Biochemist: How does a helical minibinder hold on to a surface of strands and loops where acidic, basic and nonpolar groups lie side by side? Covering a polar group costs it its water, so the binder has to offer something in return. The target here is a cupin type-2 domain-containing protein.

Its sequence is: MKVVEMKSSPEKPNPHNVSVRMLYDTEHAQAVHIELKPGEVLKKHITPVDVFFYVLEGIGIVEIGDEQEEVSRDMLIESPAKVPHRLLNPGEGIFRVLVVKVPRQTEQTRLL

The starting binder, 94 residues long, is: MLRLILRLTRKFRRLARRFIGKKHEDPELERARRRIITMYRWLMKLLDLIDRAAKAGDKANERKFQNNAKRMAEDLIQVARRGRRKAREKARAR

Structure prediction before any mutation:
């Protein structure tokens, strides 16, 4: 049995300058833990594969294309391949999400 | 940087005043209006966070929030322009 603890996983450098940790990485899926402190932003970008977000903690704003929703713990948000998206933390607390890419992307993410 | 952000914010206010000042009957336009209002509240929050980071001597966060605020102000201007254009297009179709 393989167990991964988020706190023991190394943070990855990223263009958003936020906390990003890869928790799972196979050809079938990648799972990434993202934490946004108050006022932080996962900058607008495009991924070449389908993604979904699952909110682990807090309240945030998710933009998919021209749509915008306030989201909170235990909500799942679908983000289709090649549609621009952005995450924002409007609150005073921590906003944490699990990001799942299906399948593993083989092309680069494009920052807008 | 703060001066630029404030200038962009004033430009946004001038562009958006009529579009966001009243609710729209058209659902697409009203969704755009609500999005702009939410983004504007976000910009105001970022300005407050910039001030707090500066007072705390937290130069890294100050810079990060300034960059985020500049980008948000630029986005607000573009979204406002698009909303106004869409409203004009729908008015012509009547």
């Amino acid at each position: 049995m393989k167990v991964v603890e988020m706190k023991s996983s190394p943070e990855k450098p990223n263009p958003h300058n936020v906390s990003v940790r890869m928790l799972y990485d196979t050809e079938h899926a990648q799972a990434v833990h993202i934490e946004l402190k108050p006022g932080e932003v996962l900058k607008k970008h495009i991924t070449p594969v389908d993604v979904f977000f699952y909110v682990l903690e807090g309240i945030g704003i998710v933009e998919i294309g021209d749509e915008q929703e306030e989201v909170s713990r235990d909500m799942l948000i679908e983000s289709p391949a090649k549609v621009p998206h952005r995450l924002l933390n409007p609150g005073e607390g921590i906003f944490r999400v699990l990001v799942v890419k299906v399948p593993r992307q083989t092309e680069q993410t494009r920052l807008l | 940087m703060l001066r630029l952000i404030l200038r962009l914010t004033r430009k946004f206010r001038r562009l958006a005043r009529r579009f966001i000042g009243k609710k729209h009957e058209d659902p697409e336009l009203e969704r755009a209006r609500r999005r702009i209002i939410t983004m504007y509240r976000w910009l105001m929050k970022l300005l407050d966070l910039i001030d707090r980071a500066a007072k705390a001597g937290d130069k890294a966060n100050e810079r990060k929030f300034q960059n985020n605020a500049k980008r948000m102000a630029e986005d607000l201007i573009q979204v406002a322009r698009r909303g106004r254009r869409k409203a004009r297009e729908k008015a012509r179709a009547r």

Structural biologist: Every structure and outcome we discuss comes from computed predictions of the interface, with no measured affinity behind it. Each mutant changes one binder residue and is compared with the working design, meaning the best sequence so far.

Biochemist: What happens with T38S, in helix 2?

Structural biologist: Thr38 rests against target Gln68. The mutation is predicted to be deleterious, and the mutant has no reliable placement on the target, so its contacts can't be read. Serine keeps the hydroxyl, which suggests that threonine's methyl group supplies useful packing.

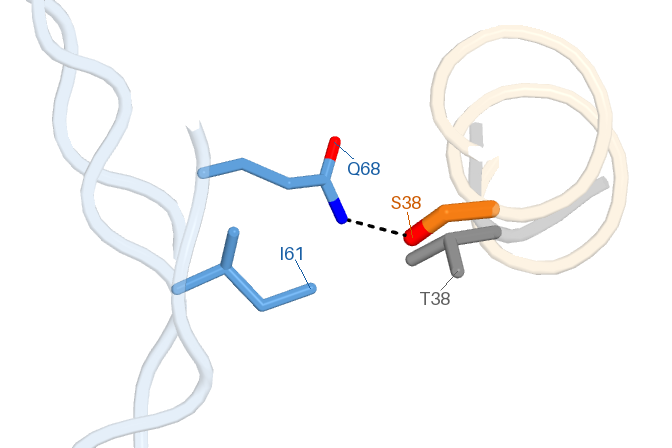
T38S near target Ile61 and Gln68, with the old side chain gray, the new one orange and target residues blue. In every panel, a dashed line is a polar contact in that particular model; only those that persist from model to model count as bonds in the text.

Biochemist: And K64V, in helix 3?

Structural biologist: Lys64 lies along target Glu40, forms a salt bridge with it, and hydrogen-bonds to the backbone of target Asn17. Valine is predicted to be deleterious. The binding geometry is uncertain, but a short hydrocarbon could make neither polar interaction.

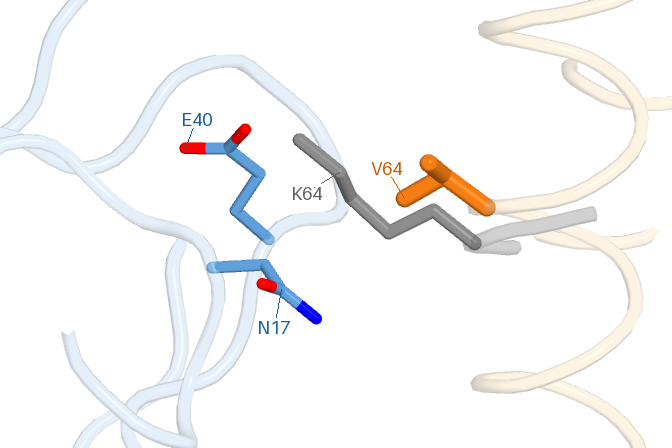
K64V beside target Asn17 and Glu40.

Biochemist: What about making helix 2 more polar with L46Q?

Structural biologist: Leu46 covers target Gly39, and the prediction for glutamine is deleterious, with no dependable model of the complex. Glycine leaves its backbone open to close approach, and leucine probably covers it at a lower desolvation cost than an amide would.

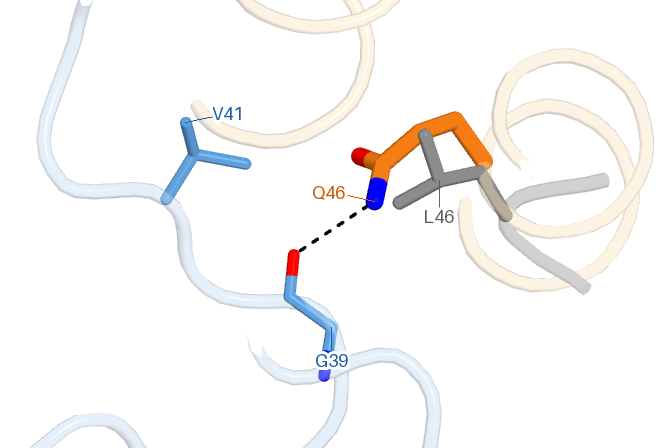
L46Q with target Gly39 and Val41.

Biochemist: F65N trades a ring for an amide. How does it fare?

Structural biologist: Phe65 meets the same target Gly39 from helix 3. This mutation is predicted to be deleterious. No clear arrangement emerges, though I suspect asparagine is too small and polar to replace the ring's broad surface.

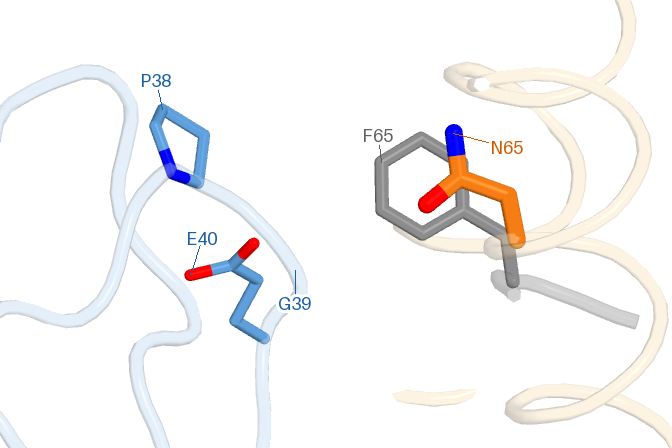
F65N near target Pro38, Gly39 and Glu40.

Biochemist: What does the isomer swap L49I do?

Structural biologist: Leu49, in helix 2, only grazes target Pro38 and Gly39. Isoleucine is predicted to be deleterious and leaves the docking uncertain. Such light contacts don't explain the result.

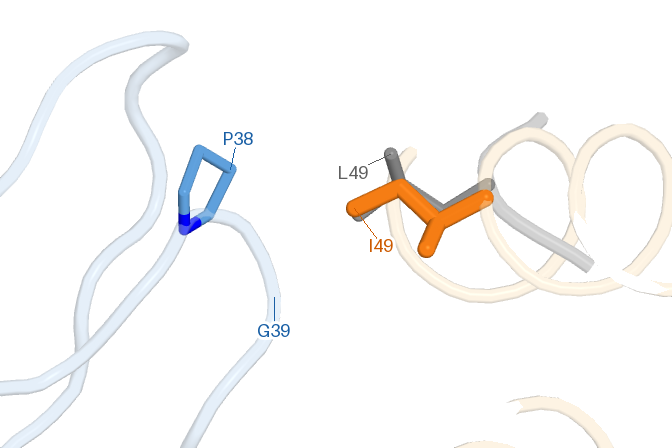
L49I beside target Pro38 and Gly39.

Biochemist: And D75P?

Structural biologist: Asp75, in helix 3, forms a salt bridge with target Arg86. Proline comes out as deleterious in the prediction, without a trustworthy pose. It removes the charge and lacks the backbone NH that a helix uses, so either effect could contribute.

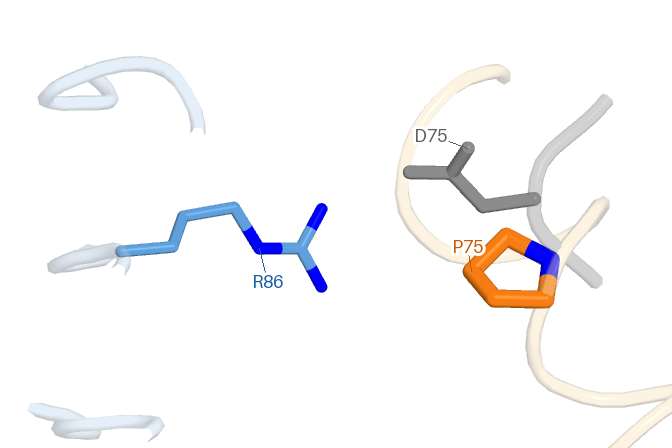
D75P with target Arg86.

Biochemist: What surrounds the charge that R35M removes?

Structural biologist: Arg35, in helix 2, pairs with target Glu63 and Asp66 and leans on Gln68, but it also sits near the target's positive Lys44 and Arg86. Methionine is predicted to be deleterious. Its contacts are unresolved; perhaps the salt bridges are worth more than any relief from repulsion.

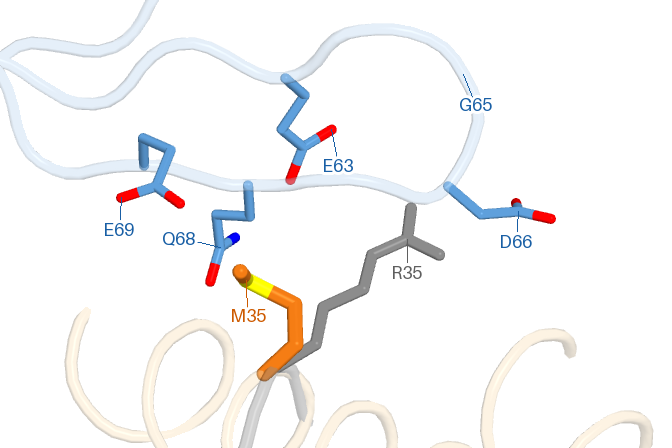
R35M laid onto the working design's pose, near target Glu63, Asp66 and Gln68.

Biochemist: And R35Q, which keeps that position polar?

Structural biologist: It replaces the same arginine facing target Glu63 and Asp66, and it too is predicted to be deleterious, with no settled placement. Since neither uncharged replacement serves, the positive charge is probably what matters.

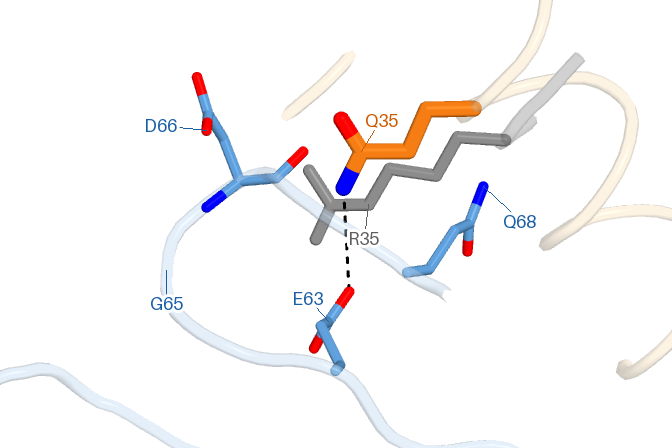
R35Q near target Glu63, Asp66 and Gln68.

Biochemist: How about W42S?

Structural biologist: Trp42 spreads from helix 2 across target Ile61, Leu88, Asn89 and Pro90. The predicted effect is deleterious. The complex can't be modelled with confidence, but serine would presumably leave this largely nonpolar patch uncovered.

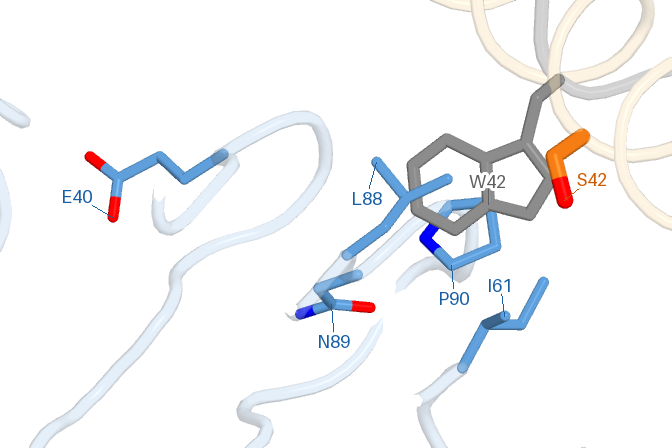
W42S with target Ile61, Leu88, Asn89 and Pro90.

Biochemist: K45Y puts a ring one turn further along. What follows?

Structural biologist: Lys45 makes a salt bridge to Glu92 in a target loop. Tyrosine is predicted to be deleterious. Where the ring would sit is unclear, and the lost charge pair is the simplest explanation.

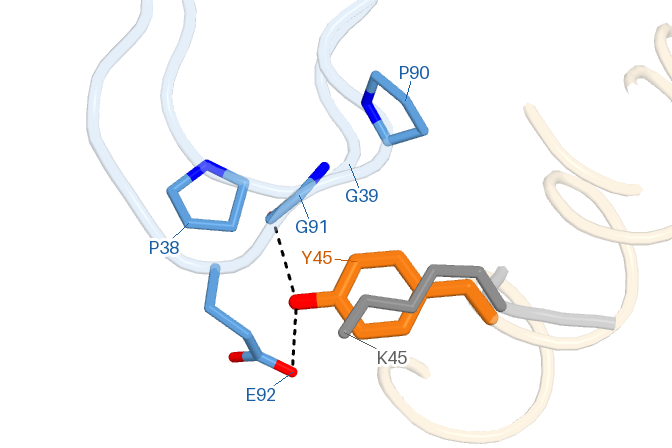
K45Y beside target Pro90, Gly91 and Glu92.

Biochemist: What about N68I, in helix 3?

Structural biologist: Asn68 hydrogen-bonds to the backbone of target Gly39 and nestles against Val41. This mutation is predicted to be strongly deleterious, and no credible pose results. Isoleucine's side chain can't make that bond, so it might bury a target backbone group without a partner.

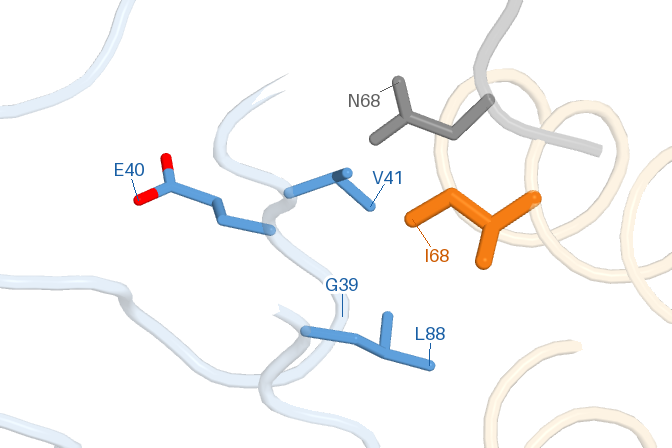
N68I near target Gly39, Glu40, Val41 and Leu88.

Biochemist: And shortening a leucine with L49V?

Structural biologist: Leu49 has just that glancing contact with target Pro38 and Gly39. Valine, like isoleucine, is predicted to be deleterious, again with uncertain geometry. Both branch at the beta carbon and favor helices less than leucine does, so the cause may lie in the binder's own fold.

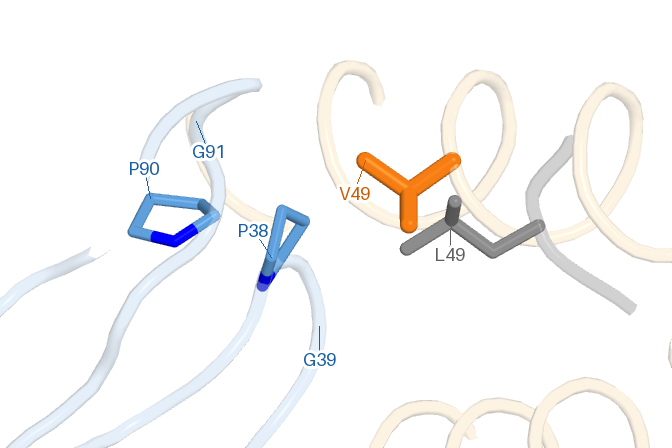
L49V with target Pro38, Gly39, Pro90 and Gly91.

Biochemist: R71D reverses a charge. How does that come out?

Structural biologist: Arg71 reaches from helix 3 to hydrogen-bond with the backbone of target Leu112. The reversal is predicted to be strongly beneficial, and this mutant becomes the working design. Asp71 only brushes target Lys43, while binder Asp75 gains a salt bridge to target Lys44. An acid probably suits these neighboring lysines better than arginine does, enough to outweigh the lost hydrogen bond.

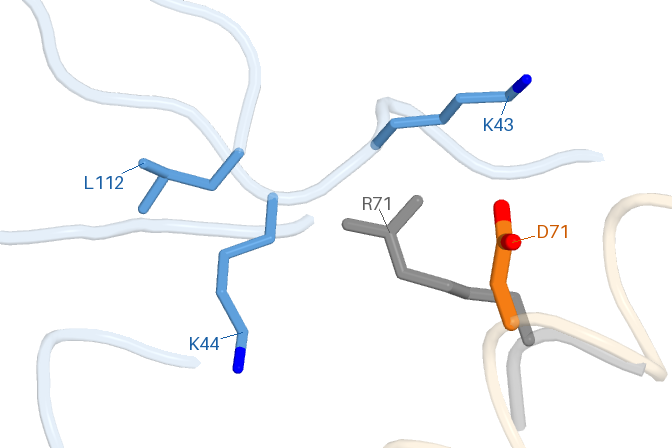
R71D near target Lys43, Lys44 and Leu112.

Biochemist: With Asp71 in the binder, what does M39L do?

Structural biologist: Met39, in helix 2, lightly contacts target Glu63, Gln68 and Arg86. Leucine is predicted to be beneficial and is carried forward. It keeps those faint contacts and adds one with target Leu88. Nearby, binder Thr38 now meets target Ile61, and binder Trp42 exchanges its packing against target Asn89 for a hydrogen bond to that residue's backbone. The less flexible leucine may help by settling its neighbors.

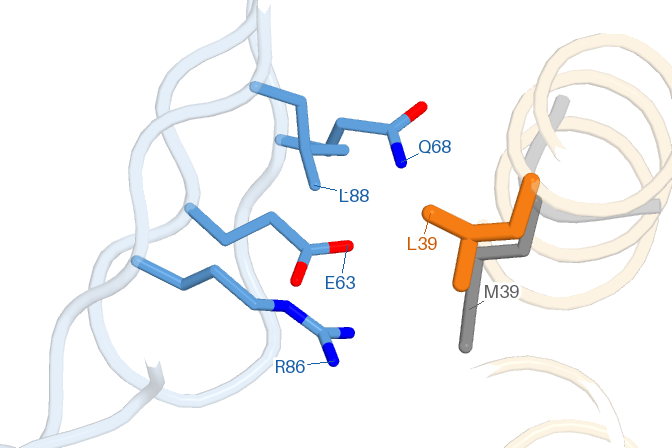
M39L with target Glu63, Gln68, Arg86 and Leu88.

Biochemist: And R82L, further along helix 3?

Structural biologist: Arg82 just reaches target Asp66. The mutation is predicted to be neutral, so the working design keeps arginine. Leu82 finds no consistent partner on the target, and binder Thr38 loses its contact with target Ile61. Position 82 seems peripheral to the interface.

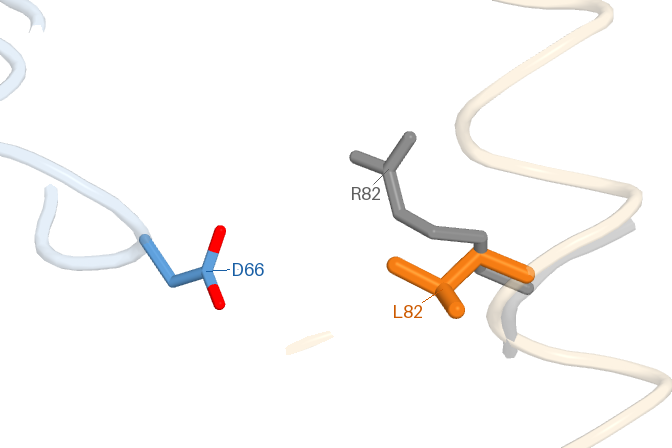
R82L beside target Asp66.

Biochemist: What happens with D75F?

Structural biologist: Asp75 now bridges to both Lys44 and Arg86 of the target. Phenylalanine is predicted to be strongly deleterious, leaving no reliable complex to inspect. It fits a helix far more readily than proline, so the two mutants together point to the carboxylate as the important feature.

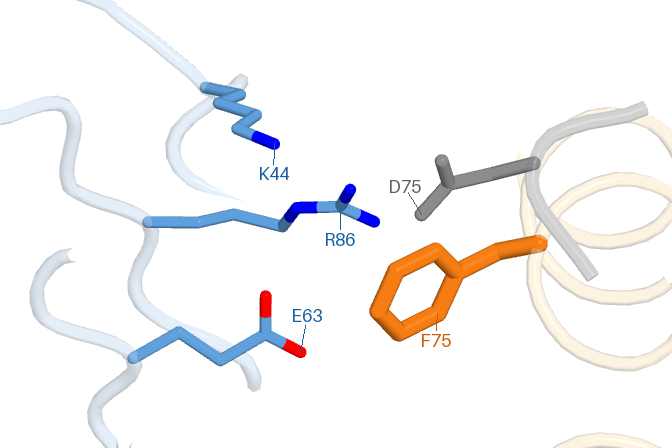
D75F near target Lys44, Glu63 and Arg86.

Biochemist: L39Y brings in a ring and a hydroxyl. What is the result?

Structural biologist: Leu39 skims target Glu63, Gln68, Arg86 and Leu88. For tyrosine, the prediction is strongly deleterious. Tyr39 does hydrogen-bond to target Glu63 and Gln68 and presses against Glu63 and Leu88, but binder Thr38 loses its packing with both target Ile61 and Gln68. The bulky ring may disturb the fit of the helix, and its new hydrogen bonds may merely replace ones made with water.

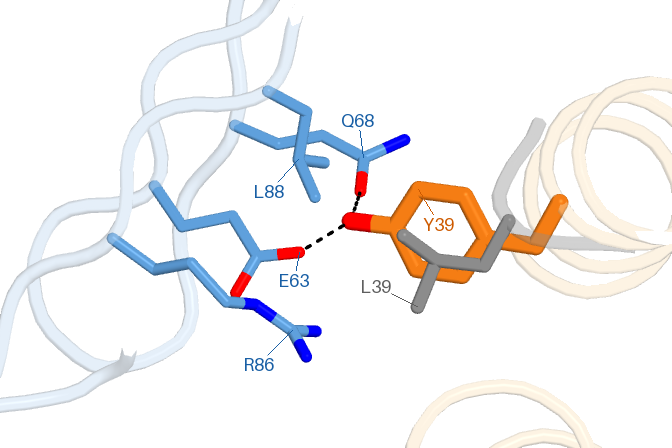
L39Y with target Glu63, Gln68, Arg86 and Leu88.

Biochemist: How about K64A?

Structural biologist: Lys64 lies against target Asn17 and Glu40, with its backbone hydrogen bond to the former and salt bridge to the latter. Alanine is predicted to be deleterious and makes no persistent target contact. Because alanine favors helices, lost reach and charge are a likelier explanation than helix stability for both this mutant and the valine one.

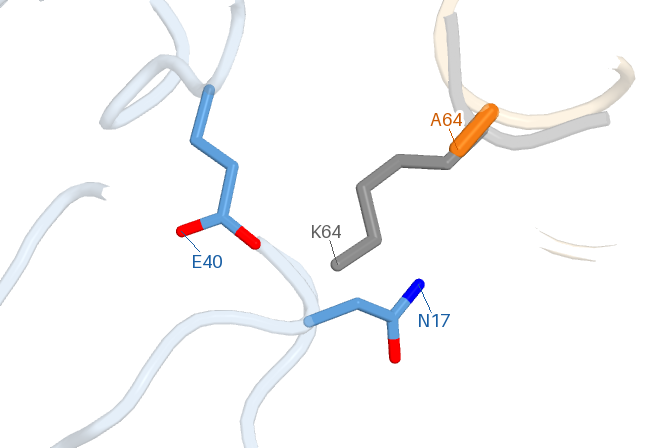
K64A beside target Asn17 and Glu40.

Biochemist: And W42F, one aromatic residue for another?

Structural biologist: In the working design, Trp42 covers target Gly39, Val41, Leu88 and Pro90 and hydrogen-bonds to the Asn89 backbone. Phenylalanine is predicted to be beneficial, and it is kept. It retains that packing and lies against target Asn89 without the hydrogen bond, while binder Arg52 loses its salt bridge to target Glu92. The contacts alone don't account for the gain. Taken with the serine mutant, it suggests that the patch needs a sizable nonpolar group and accommodates the smaller ring more comfortably.

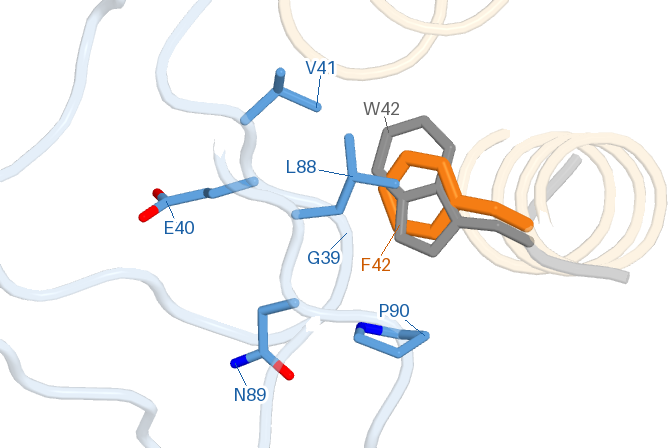
W42F near target Gly39, Val41, Leu88, Asn89 and Pro90.

Biochemist: Which design ranks best overall?

Structural biologist: The one carrying R71D, M39L and W42F. It is predicted to be far better than the start, and its interface is modelled with confidence.

Its sequence is: MLRLILRLTRKFRRLARRFIGKKHEDPELERARRRIITLYRFLMKLLDLIDRAAKAGDKANERKFQNNAKDMAEDLIQVARRGRRKAREKARAR

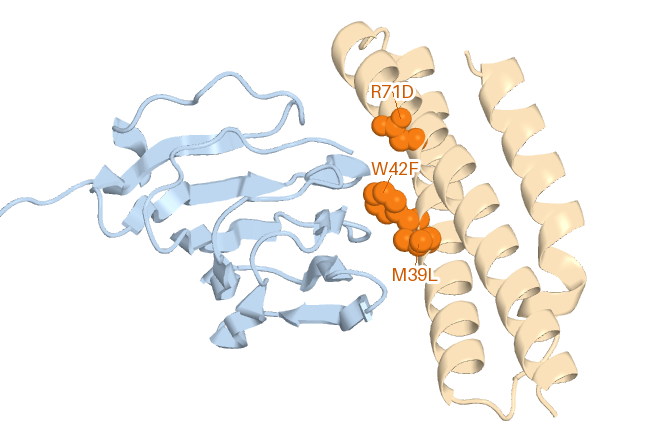
The whole final complex, with the target pale blue, the binder pale orange and the side chains changed by M39L, W42F and R71D as orange spheres.

Biochemist: So what does this target want from a binder?

Structural biologist: The predictions favor a nonpolar center with matched charges around it. Binder Phe42 covers the target patch around Val41, Leu88 and Pro90, while binder Leu46 and Phe65 close over target Gly39. Binder Asn68 supplies a hydrogen bond to that glycine's backbone. Helix 2 does best with Thr38 against target Ile61 and Gln68, and with leucine at its own positions 39 and 49.

The target's acids call for positive side chains: binder Arg35 for Glu63 and Asp66, binder Lys45 for Glu92, and binder Lys64 for Glu40. Its basic patch calls for carboxylates. In the final model, binder Asp71 forms a salt bridge with target Lys43, and binder Asp75 pairs with target Lys44 and Arg86.

On the binder, the predictions disfavor removing those charges, placing arginine at 71, putting polar residues in place of the nonpolar ones at 42, 46 or 65, and beta branching at 49. The largest predicted penalties come from hydrophobic replacements for Asn68 or the doubly paired Asp75, and from tyrosine at 39, which gains contacts of its own while its neighbor loses them.